# Fitting a helical minibinder to an archaeal uL15/eL18 protein

A protein surface rich in arginine and lysine poses a problem of balance. These side chains end in positive charges, which can pair with carboxylates, but their stems are hydrocarbon, which can lie against nonpolar groups. Water competes for every charge, so a binder must offer the appropriate chemistry at the appropriate distance.

The target here is a large ribosomal subunit protein uL15/eL18 domain-containing protein from Archaea. All structures and binding effects described below come from computational prediction, not from experiment.

Target sequence: MISQTLIKQREKRKTNPALVEIIEFARKKELLELAKRLSGPTRKQTKINVGEIDRLKEKNILVIGKVLGEGEIEHKINISALSFSKQAKEKLKKAGCEIRTIKEEIEKNHKLEGVKII

Starting binder sequence: NLIQFLIDLINFLEDIADDFEDYVDENPSDDEDIRYYQKQFIDFMDNMIEFLEELLEIAEALQ

Backbone model:
């Protein structure tokens, strides 16, 4: 059973209010594994390029971290992340990808079924 | 109490790992062996923290 006490105390240490909002939203939606990972240190957040994402061959991806623009993406996917570089957004849009915030992704798919979390 | 001690210990170790990574980022080494052992230390810290998080879950379940 994931410790909600740990998650709540981690939130108090975060200086980014947008991140705290997402952690609270995930916790209240009973997505505790996601909330625990979001509450973790910034050094553990994912940094991944669109070329690497393309190689995963996944249709629905949630990135706990930042999506960067190196490489190419040719597959149409649904993707959410904490942030996207300008180059990443341009390449994802050109490939026809649907870009969402993590909060929007949870609202659309409450249990994150079929979503690869990285 | 044990739960708060574990939480405090987890946070303390995360701060040490963060300080170490900040140091490495500000003082990059050209020596491949040094960079390797620096990564091994961070991995060790992360594994130890994960283990403590598991202990915390057990401790909370026993209360």
């Amino acid at each position: 059973m994931i410790s909600q006490t740990l998650i709540k105390q981690r939130e108090k240490r975060k200086t980014n209010p947008a991140l705290v909002e997402i952690i609270e939203f995930a916790r209240k939606k009973e997505l505790l594994e996601l909330a625990k990972r979001l509450s973790g240190p910034t050094r553990k957040q994912t940094k991944i390029n669109v070329g690497e994402i393309d190689r995963l061959k996944e249709k629905n991806i949630l990135v706990i971290g930042k999506v960067l623009g190196e490489g190419e993406i040719e597959h149409k996917i649904n993707i959410s992340a904490l942030s996207f570089s300008k180059q990443a957004k341009e390449k994802l849009k050109k490939a026809g990808c649907e870009i969402r915030t993590i909060k929007e992704e949870i609202e659309k798919n409450h249990k994150l079924e079929g979503v690869k979390i990285i | 109490n044990l739960i708060q001690f574990l939480i405090d210990l987890i946070n303390f170790l995360e701060d040490i790992a963060d300080d170490f990574e900040d140091y490495v980022d500000e003082n990059p080494s050209d020596d491949e062996d040094i960079r390797y052992y620096q990564k091994q230390f961070i991995d060790f810290m992360d594994n130890m923290i994960e283990f403590l998080e598991e202990l915390l879950e057990i401790a909370e379940a026993l209360q």

The 63-residue binder presents two helices. Helix 1 runs past target T5, L6, Q9, R10, R13, P41 and R43, while helix 2 meets the target's N-terminus along with L6, R10, K36, R43 and K44. Mutations always refer to the binder, and each round is compared with the current lead, initially the starting design.

## Round 1: D15Y/E60Q

With D15Y/E60Q, predicted affinity for the target worsens. In the lead, D15 on helix 1 forms a salt bridge with target R13, and E60 on helix 2 hydrogen-bonds to target S3. The variant cannot be placed reliably on the target, so its contacts are unknown. Removing two negative charges may weaken attraction to this basic surface. Neither mutation is kept.

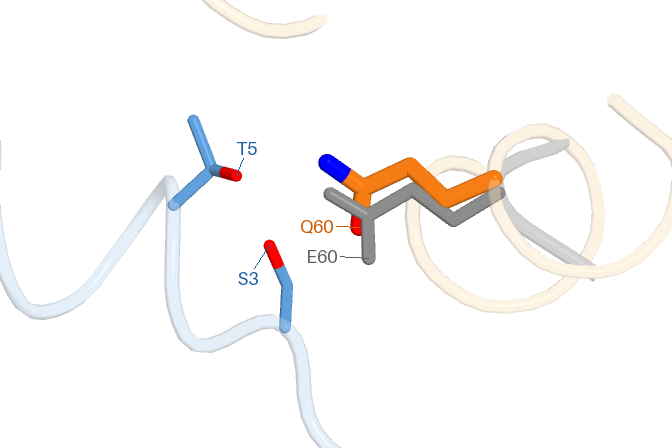
E60Q near target S3 and T5, with the variant overlaid on the earlier pose, the old side chain gray, the new one orange and target residues blue. Only one of the repeated predictions is pictured each time, with dashes for its possible hydrogen bonds; the description keeps to bonds found in a majority of the models.

## Round 2: A17Q/E21Y

In the presence of A17Q/E21Y, modelled binding appears diminished. Both positions lie on helix 1, where A17 grazes target R43 and E21 rests against it. Again no dependable binding geometry emerges. Two enlarged side chains might crowd the arginine, but this is conjecture, and the starting design remains the lead.

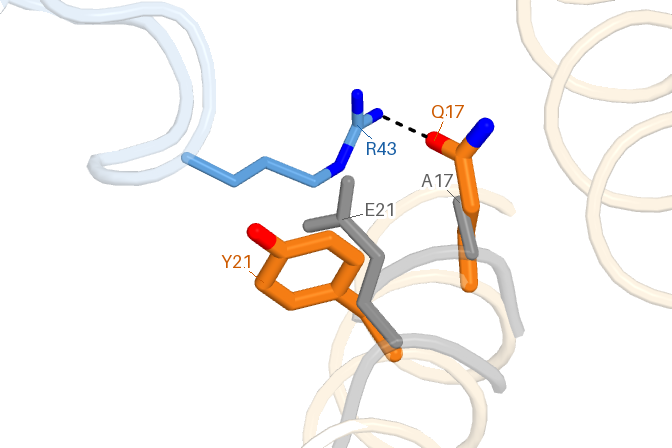
A17Q and E21Y beside target R43.

## Round 3: N11L/E21A

A binder carrying N11L/E21A is expected to outbind the current lead by a wide margin. L11 on helix 1 lies against target R13, as the asparagine did, but offers a nonpolar surface suited to the arginine's stem. A21 largely withdraws from target R43, and binder I10 gains contact with target L6. Leucine and alanine also favor helix formation, which may contribute. The two effects cannot be separated, and both mutations are carried forward.

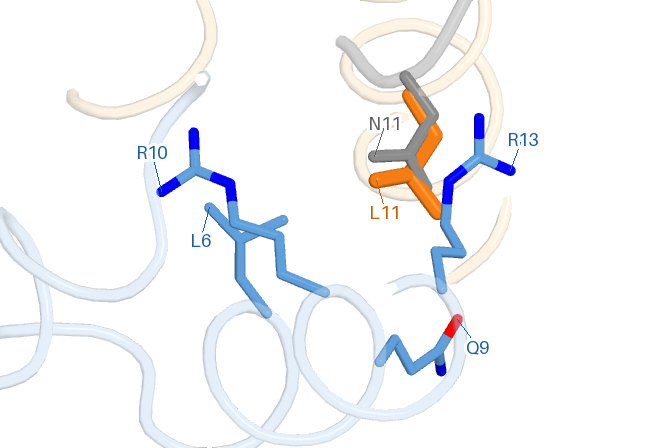
N11L among target L6, Q9, R10 and R13.

## Round 4: E57F

E57F sharply lowers predicted affinity. E57 on helix 2 touches target M1 and I2 while pairing with target K36. Phenylalanine retains the nonpolar contacts, and binder E54 gains one with M1, but the salt bridge disappears. The charge pair seems to be worth more than an aromatic ring here, so E57 stays.

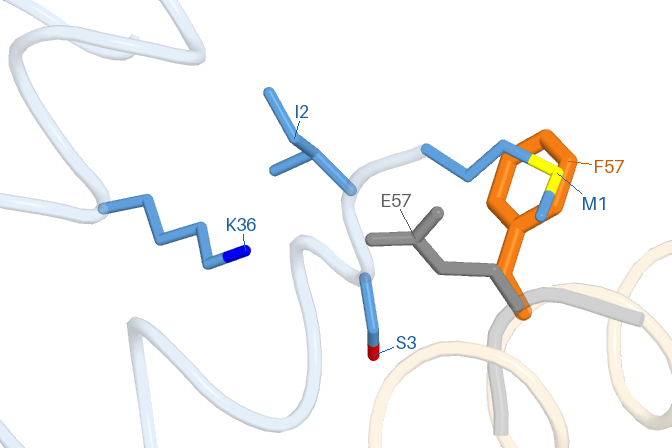
E57F with target M1, I2, S3 and K36.

## Round 5: E14Q/E53D

With E14Q/E53D present, computed binding appears weaker. On helix 1, Q14 still meets target P41, but a hydrogen bond replaces the salt bridge to target R10. On helix 2, the shorter D53 keeps its bridge to target K36 while losing both the bridge to R10 and its contact with target L6. R10 thus loses two charged partners at once, a plausible cause. The lead is unchanged.

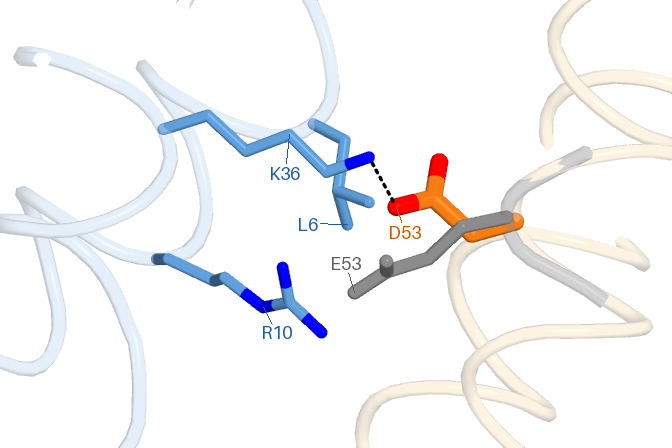
E53D with target L6, R10 and K36.

## Round 6: E14V

As long as E14V is included, the binder is predicted to fall far short of the current lead. Valine cannot pair with target R10 and only brushes target P41. This single mutation shows that the glutamate matters, probably through both its charge and its contact with the proline. It is not adopted.

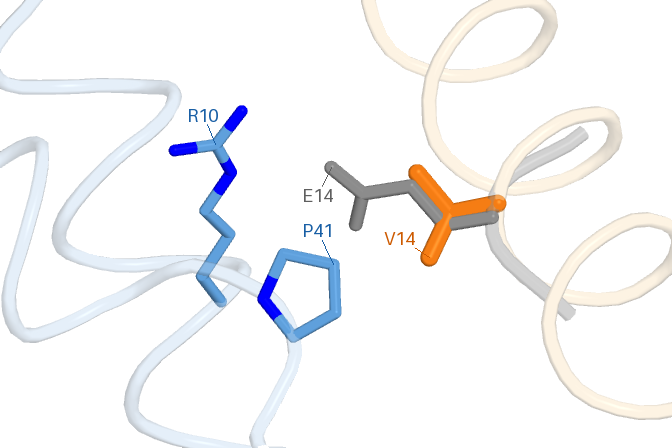
E14V near target R10 and P41.

## Round 7: L11I/E57I

For L11I/E57I, modelled affinity drops steeply. I11 still contacts target R13 and adds target Q9. I57 lies against target M1, I2 and S3 but has no charge for K36, and binder D46 loses its packing against target K44. The missing K36 bridge echoes round 4, although L11I may share the responsibility. Both are discarded.

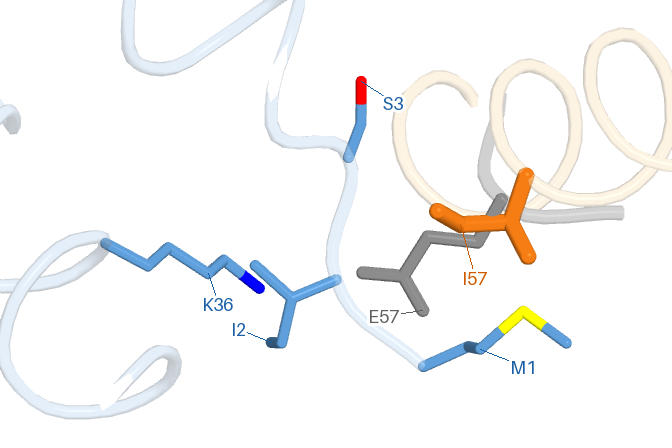
E57I with target M1, I2, S3 and K36.

## Round 8: I7L/A21E

In the presence of I7L/A21E, predicted binding appears greatly diminished. On helix 1, I7 sits against target T5 and Q9, whereas leucine touches T5 and L6. Binder Q4 loses its hydrogen bond to target Q9, and binder I10 loses contact with target L6. E21 does form a salt bridge with target R43, yet the variant still suffers, perhaps because the leucine unsettles nearby packing or because alanine suits position 21 better. The lead keeps I7 and A21.

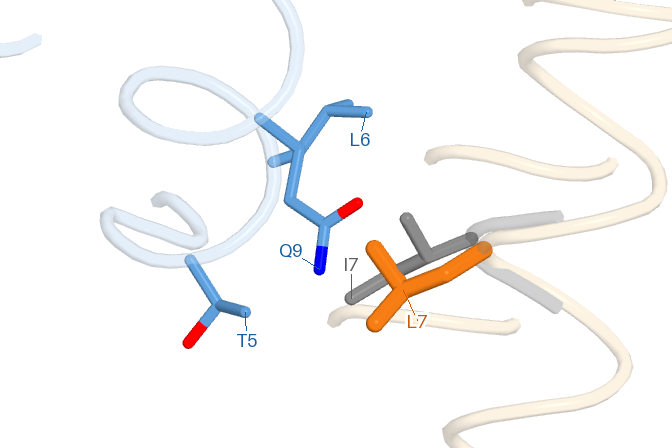
I7L with target T5, L6 and Q9.

## Round 9: L11I/D15E

The L11I/D15E variant is expected to underperform the current lead. I11 contacts target Q9 as well as R13, and E15 preserves the salt bridge to R13, so the contacts do not explain the decline. Isoleucine's lower helix propensity or glutamate's extra flexibility could play a part. Neither change is retained.

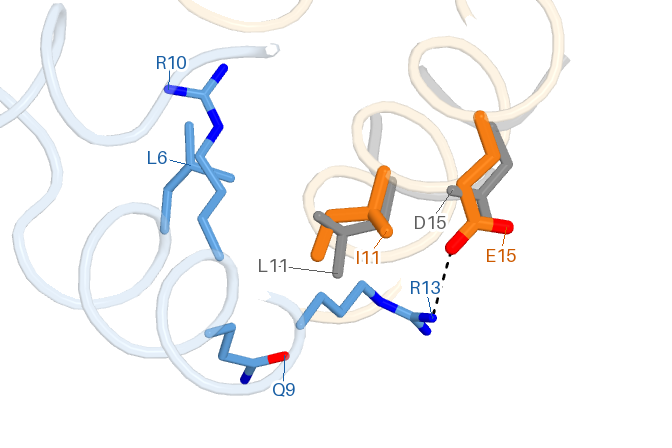
L11I and D15E with target L6, Q9, R10 and R13.

## Round 10: A21Y/E57Y

A21Y/E57Y reduces computed affinity. Y21 lies against target R43, and Y57 keeps contact with target M1 and I2 but gives up the K36 salt bridge. Binder E60 gains a hydrogen bond to target T5, while binder E14 loses contact with target P41. The result is consistent with a preference for negative charge at position 57, though it does not isolate that effect. The lead stands.

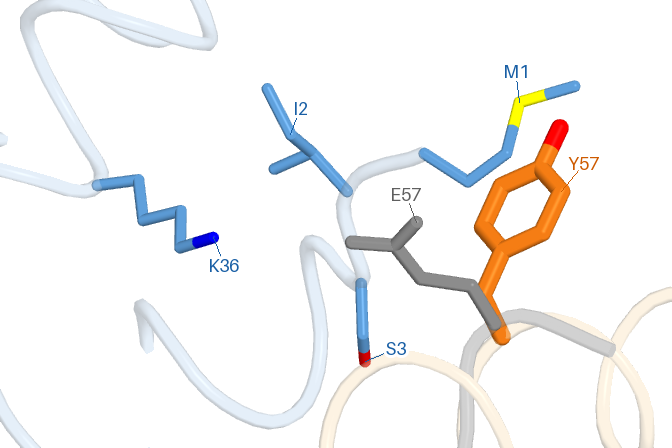
E57Y with target M1, I2, S3 and K36.

## Round 11: E14D/L56I

With E14D/L56I in place, modelled binding appears enhanced. D14 pairs with both target R10 and R43, where the lead's glutamate bridges only R10, and it still touches target P41. On helix 2, I56 makes lighter contact with target S3 and L6 than leucine did. Meanwhile binder I7 gains contact with target L6, and binder A17 and D18 settle against target R43. The shorter acid may allow helix 1 to sit more snugly, although L56I could also contribute. Both mutations enter the lead.

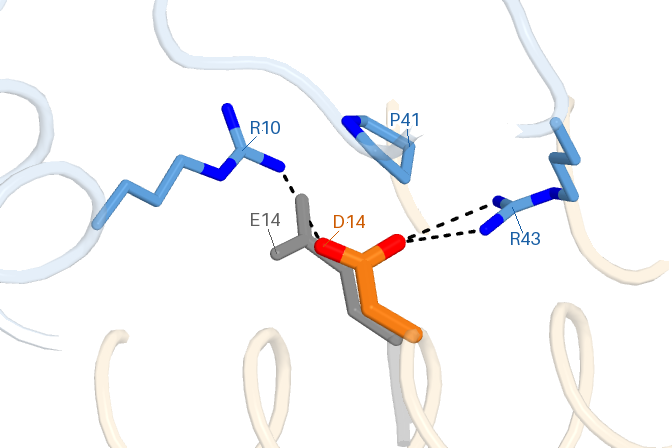
E14D with target R10, P41 and R43.

## Round 12: D14W/D18M

A binder containing D14W/D18M is predicted to trail the current lead badly. These helix 1 aspartates together supply salt bridges to target R10 and R43. Their replacements are larger and uncharged, and no reliable complex is obtained. Lost charge pairing and crowding are both reasonable explanations. The aspartates stay.

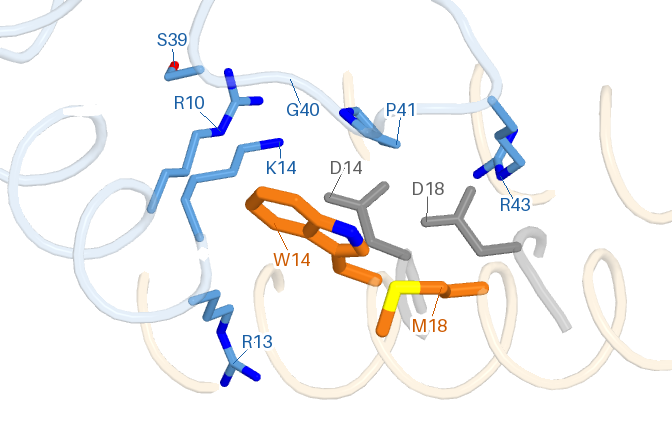
D14W and D18M amid target R10, R13, K14, S39, G40, P41 and R43.

## Round 13: I49V

I49V improves predicted affinity. Position 49 on helix 2 only skims target R10 and R43, whether it holds isoleucine or valine. The visible change lies elsewhere, as binder D18 gains a hydrogen bond to the backbone of target R43. Removing one methyl group may give the neighboring polar groups room to align. V49 is carried forward.

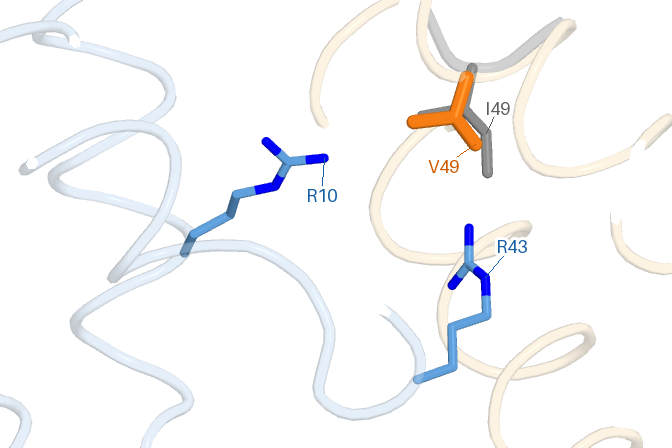
I49V near target R10 and R43.

## Round 14: D18P/E57I

In the presence of D18P/E57I, computed binding appears much weaker. P18 gives up the salt bridge, backbone hydrogen bond and close packing with target R43, and proline is likely to distort helix 1. Binder D14 and A17 also lose their hold on R43, and D14 leaves target P41. I57 retains only target M1, losing I2 and K36. Either mutation could be costly, and neither is kept.

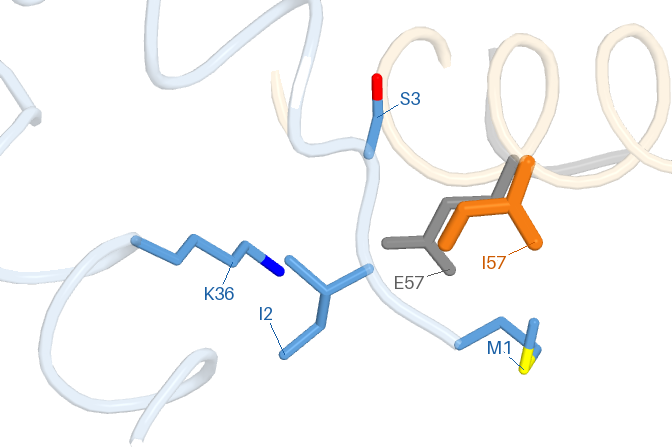
E57I with target M1, I2, S3 and K36.

## Round 15: D14E/A17L

With D14E/A17L included, the binder is expected to bind less well than the current lead. E14 contacts target R10 and P41 but no longer bridges to R43. L17 rests on R43, as alanine did, while binder D18 loses its packing and backbone hydrogen bond there. Larger side chains may disturb the close fit around this arginine, in agreement with round 11. The lead retains D14 and A17.

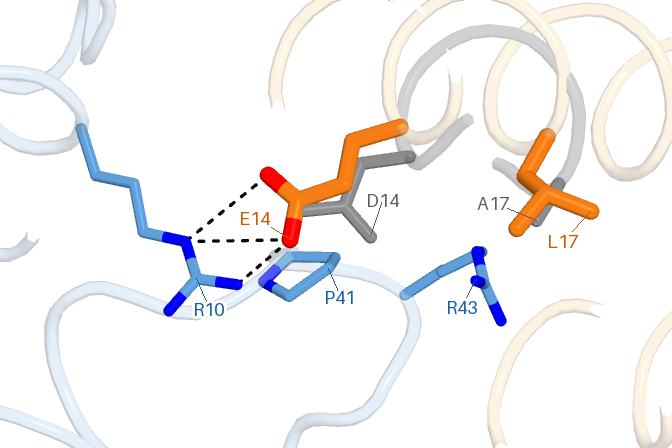
D14E and A17L with target R10, P41 and R43.

## Round 16: D46A

D46A causes a large fall in predicted affinity. D46 on helix 2 pairs with target R43 and lies against target K44. Alanine loses the salt bridge and scarcely reaches K44, and binder D18 also loses its hydrogen bond to the R43 backbone. D46 may therefore help position R43 for contacts from the other helix. It remains in the lead.

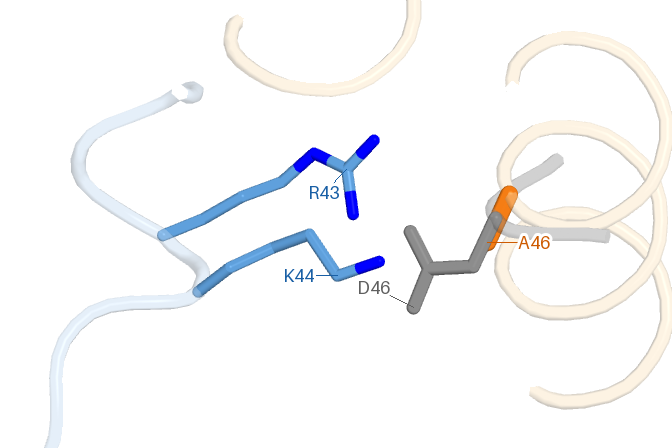
D46A near target R43 and K44.

## Round 17: D15V/D25E

In the presence of D15V/D25E, modelled binding appears essentially unaffected. On helix 1, V15 surrenders the salt bridge to target R13, while the longer E25 forms one with target K47, which aspartate hardly reached. The changes may offset each other, or both may matter little. The lead is unchanged.

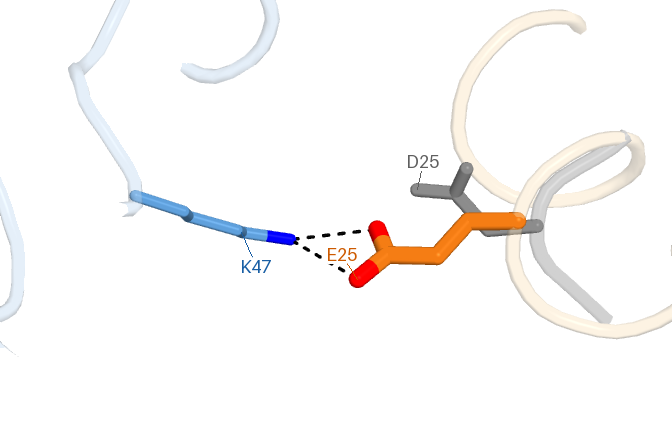
D25E near target K47.

## What this target wants from a binder

The best design is the lead from round 13, carrying N11L/E14D/E21A/I49V/L56I. It is predicted to bind far better than the starting design, with a confidently modelled interface.

Final binder sequence: NLIQFLIDLILFLDDIADDFADYVDENPSDDEDIRYYQKQFIDFMDNMVEFLEELIEIAEALQ

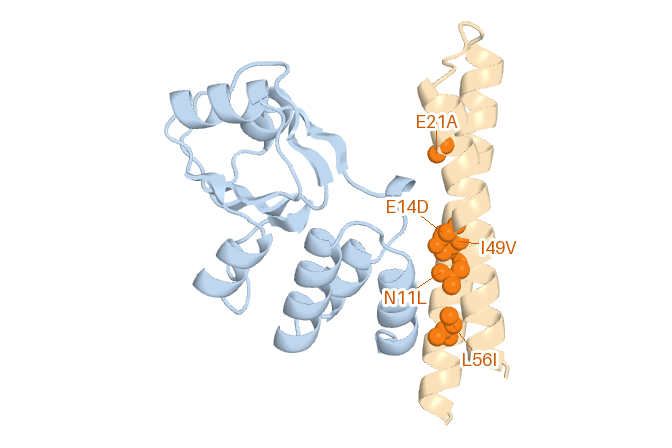
The final complex, with the target pale blue, the binder pale orange and side chains that differ from the start as orange spheres.

The predictions favor a cluster of carboxylates around target R10 and R43. Binder D14 bridges both arginines, D18 engages the side chain and backbone of R43, and D46 pairs with R43 from the other helix. Along helix 2, E50 pairs with target K44, E53 with R10 and K36, and E57 with K36. Single mutations give the clearest support for acids at positions 14, 46 and 57, while paired mutations suggest aspartate over glutamate at 14.

Around these charges, the predictions favor modest nonpolar side chains. Binder I7 and I10 cover target L6, L11 lies along target R13, and small residues sit near R43 at positions 17, 21 and 49. Binder Q4 and E60 add hydrogen bonds to target Q9 and S3, although their individual worth is untested.

The changes to avoid, according to these models, are trading the central acids or E57 for hydrophobic residues, adding bulk near target R43, and placing proline within helix 1. An extra salt bridge does not guarantee a gain, and small changes in side-chain length or shape should be judged by how the surrounding contacts respond.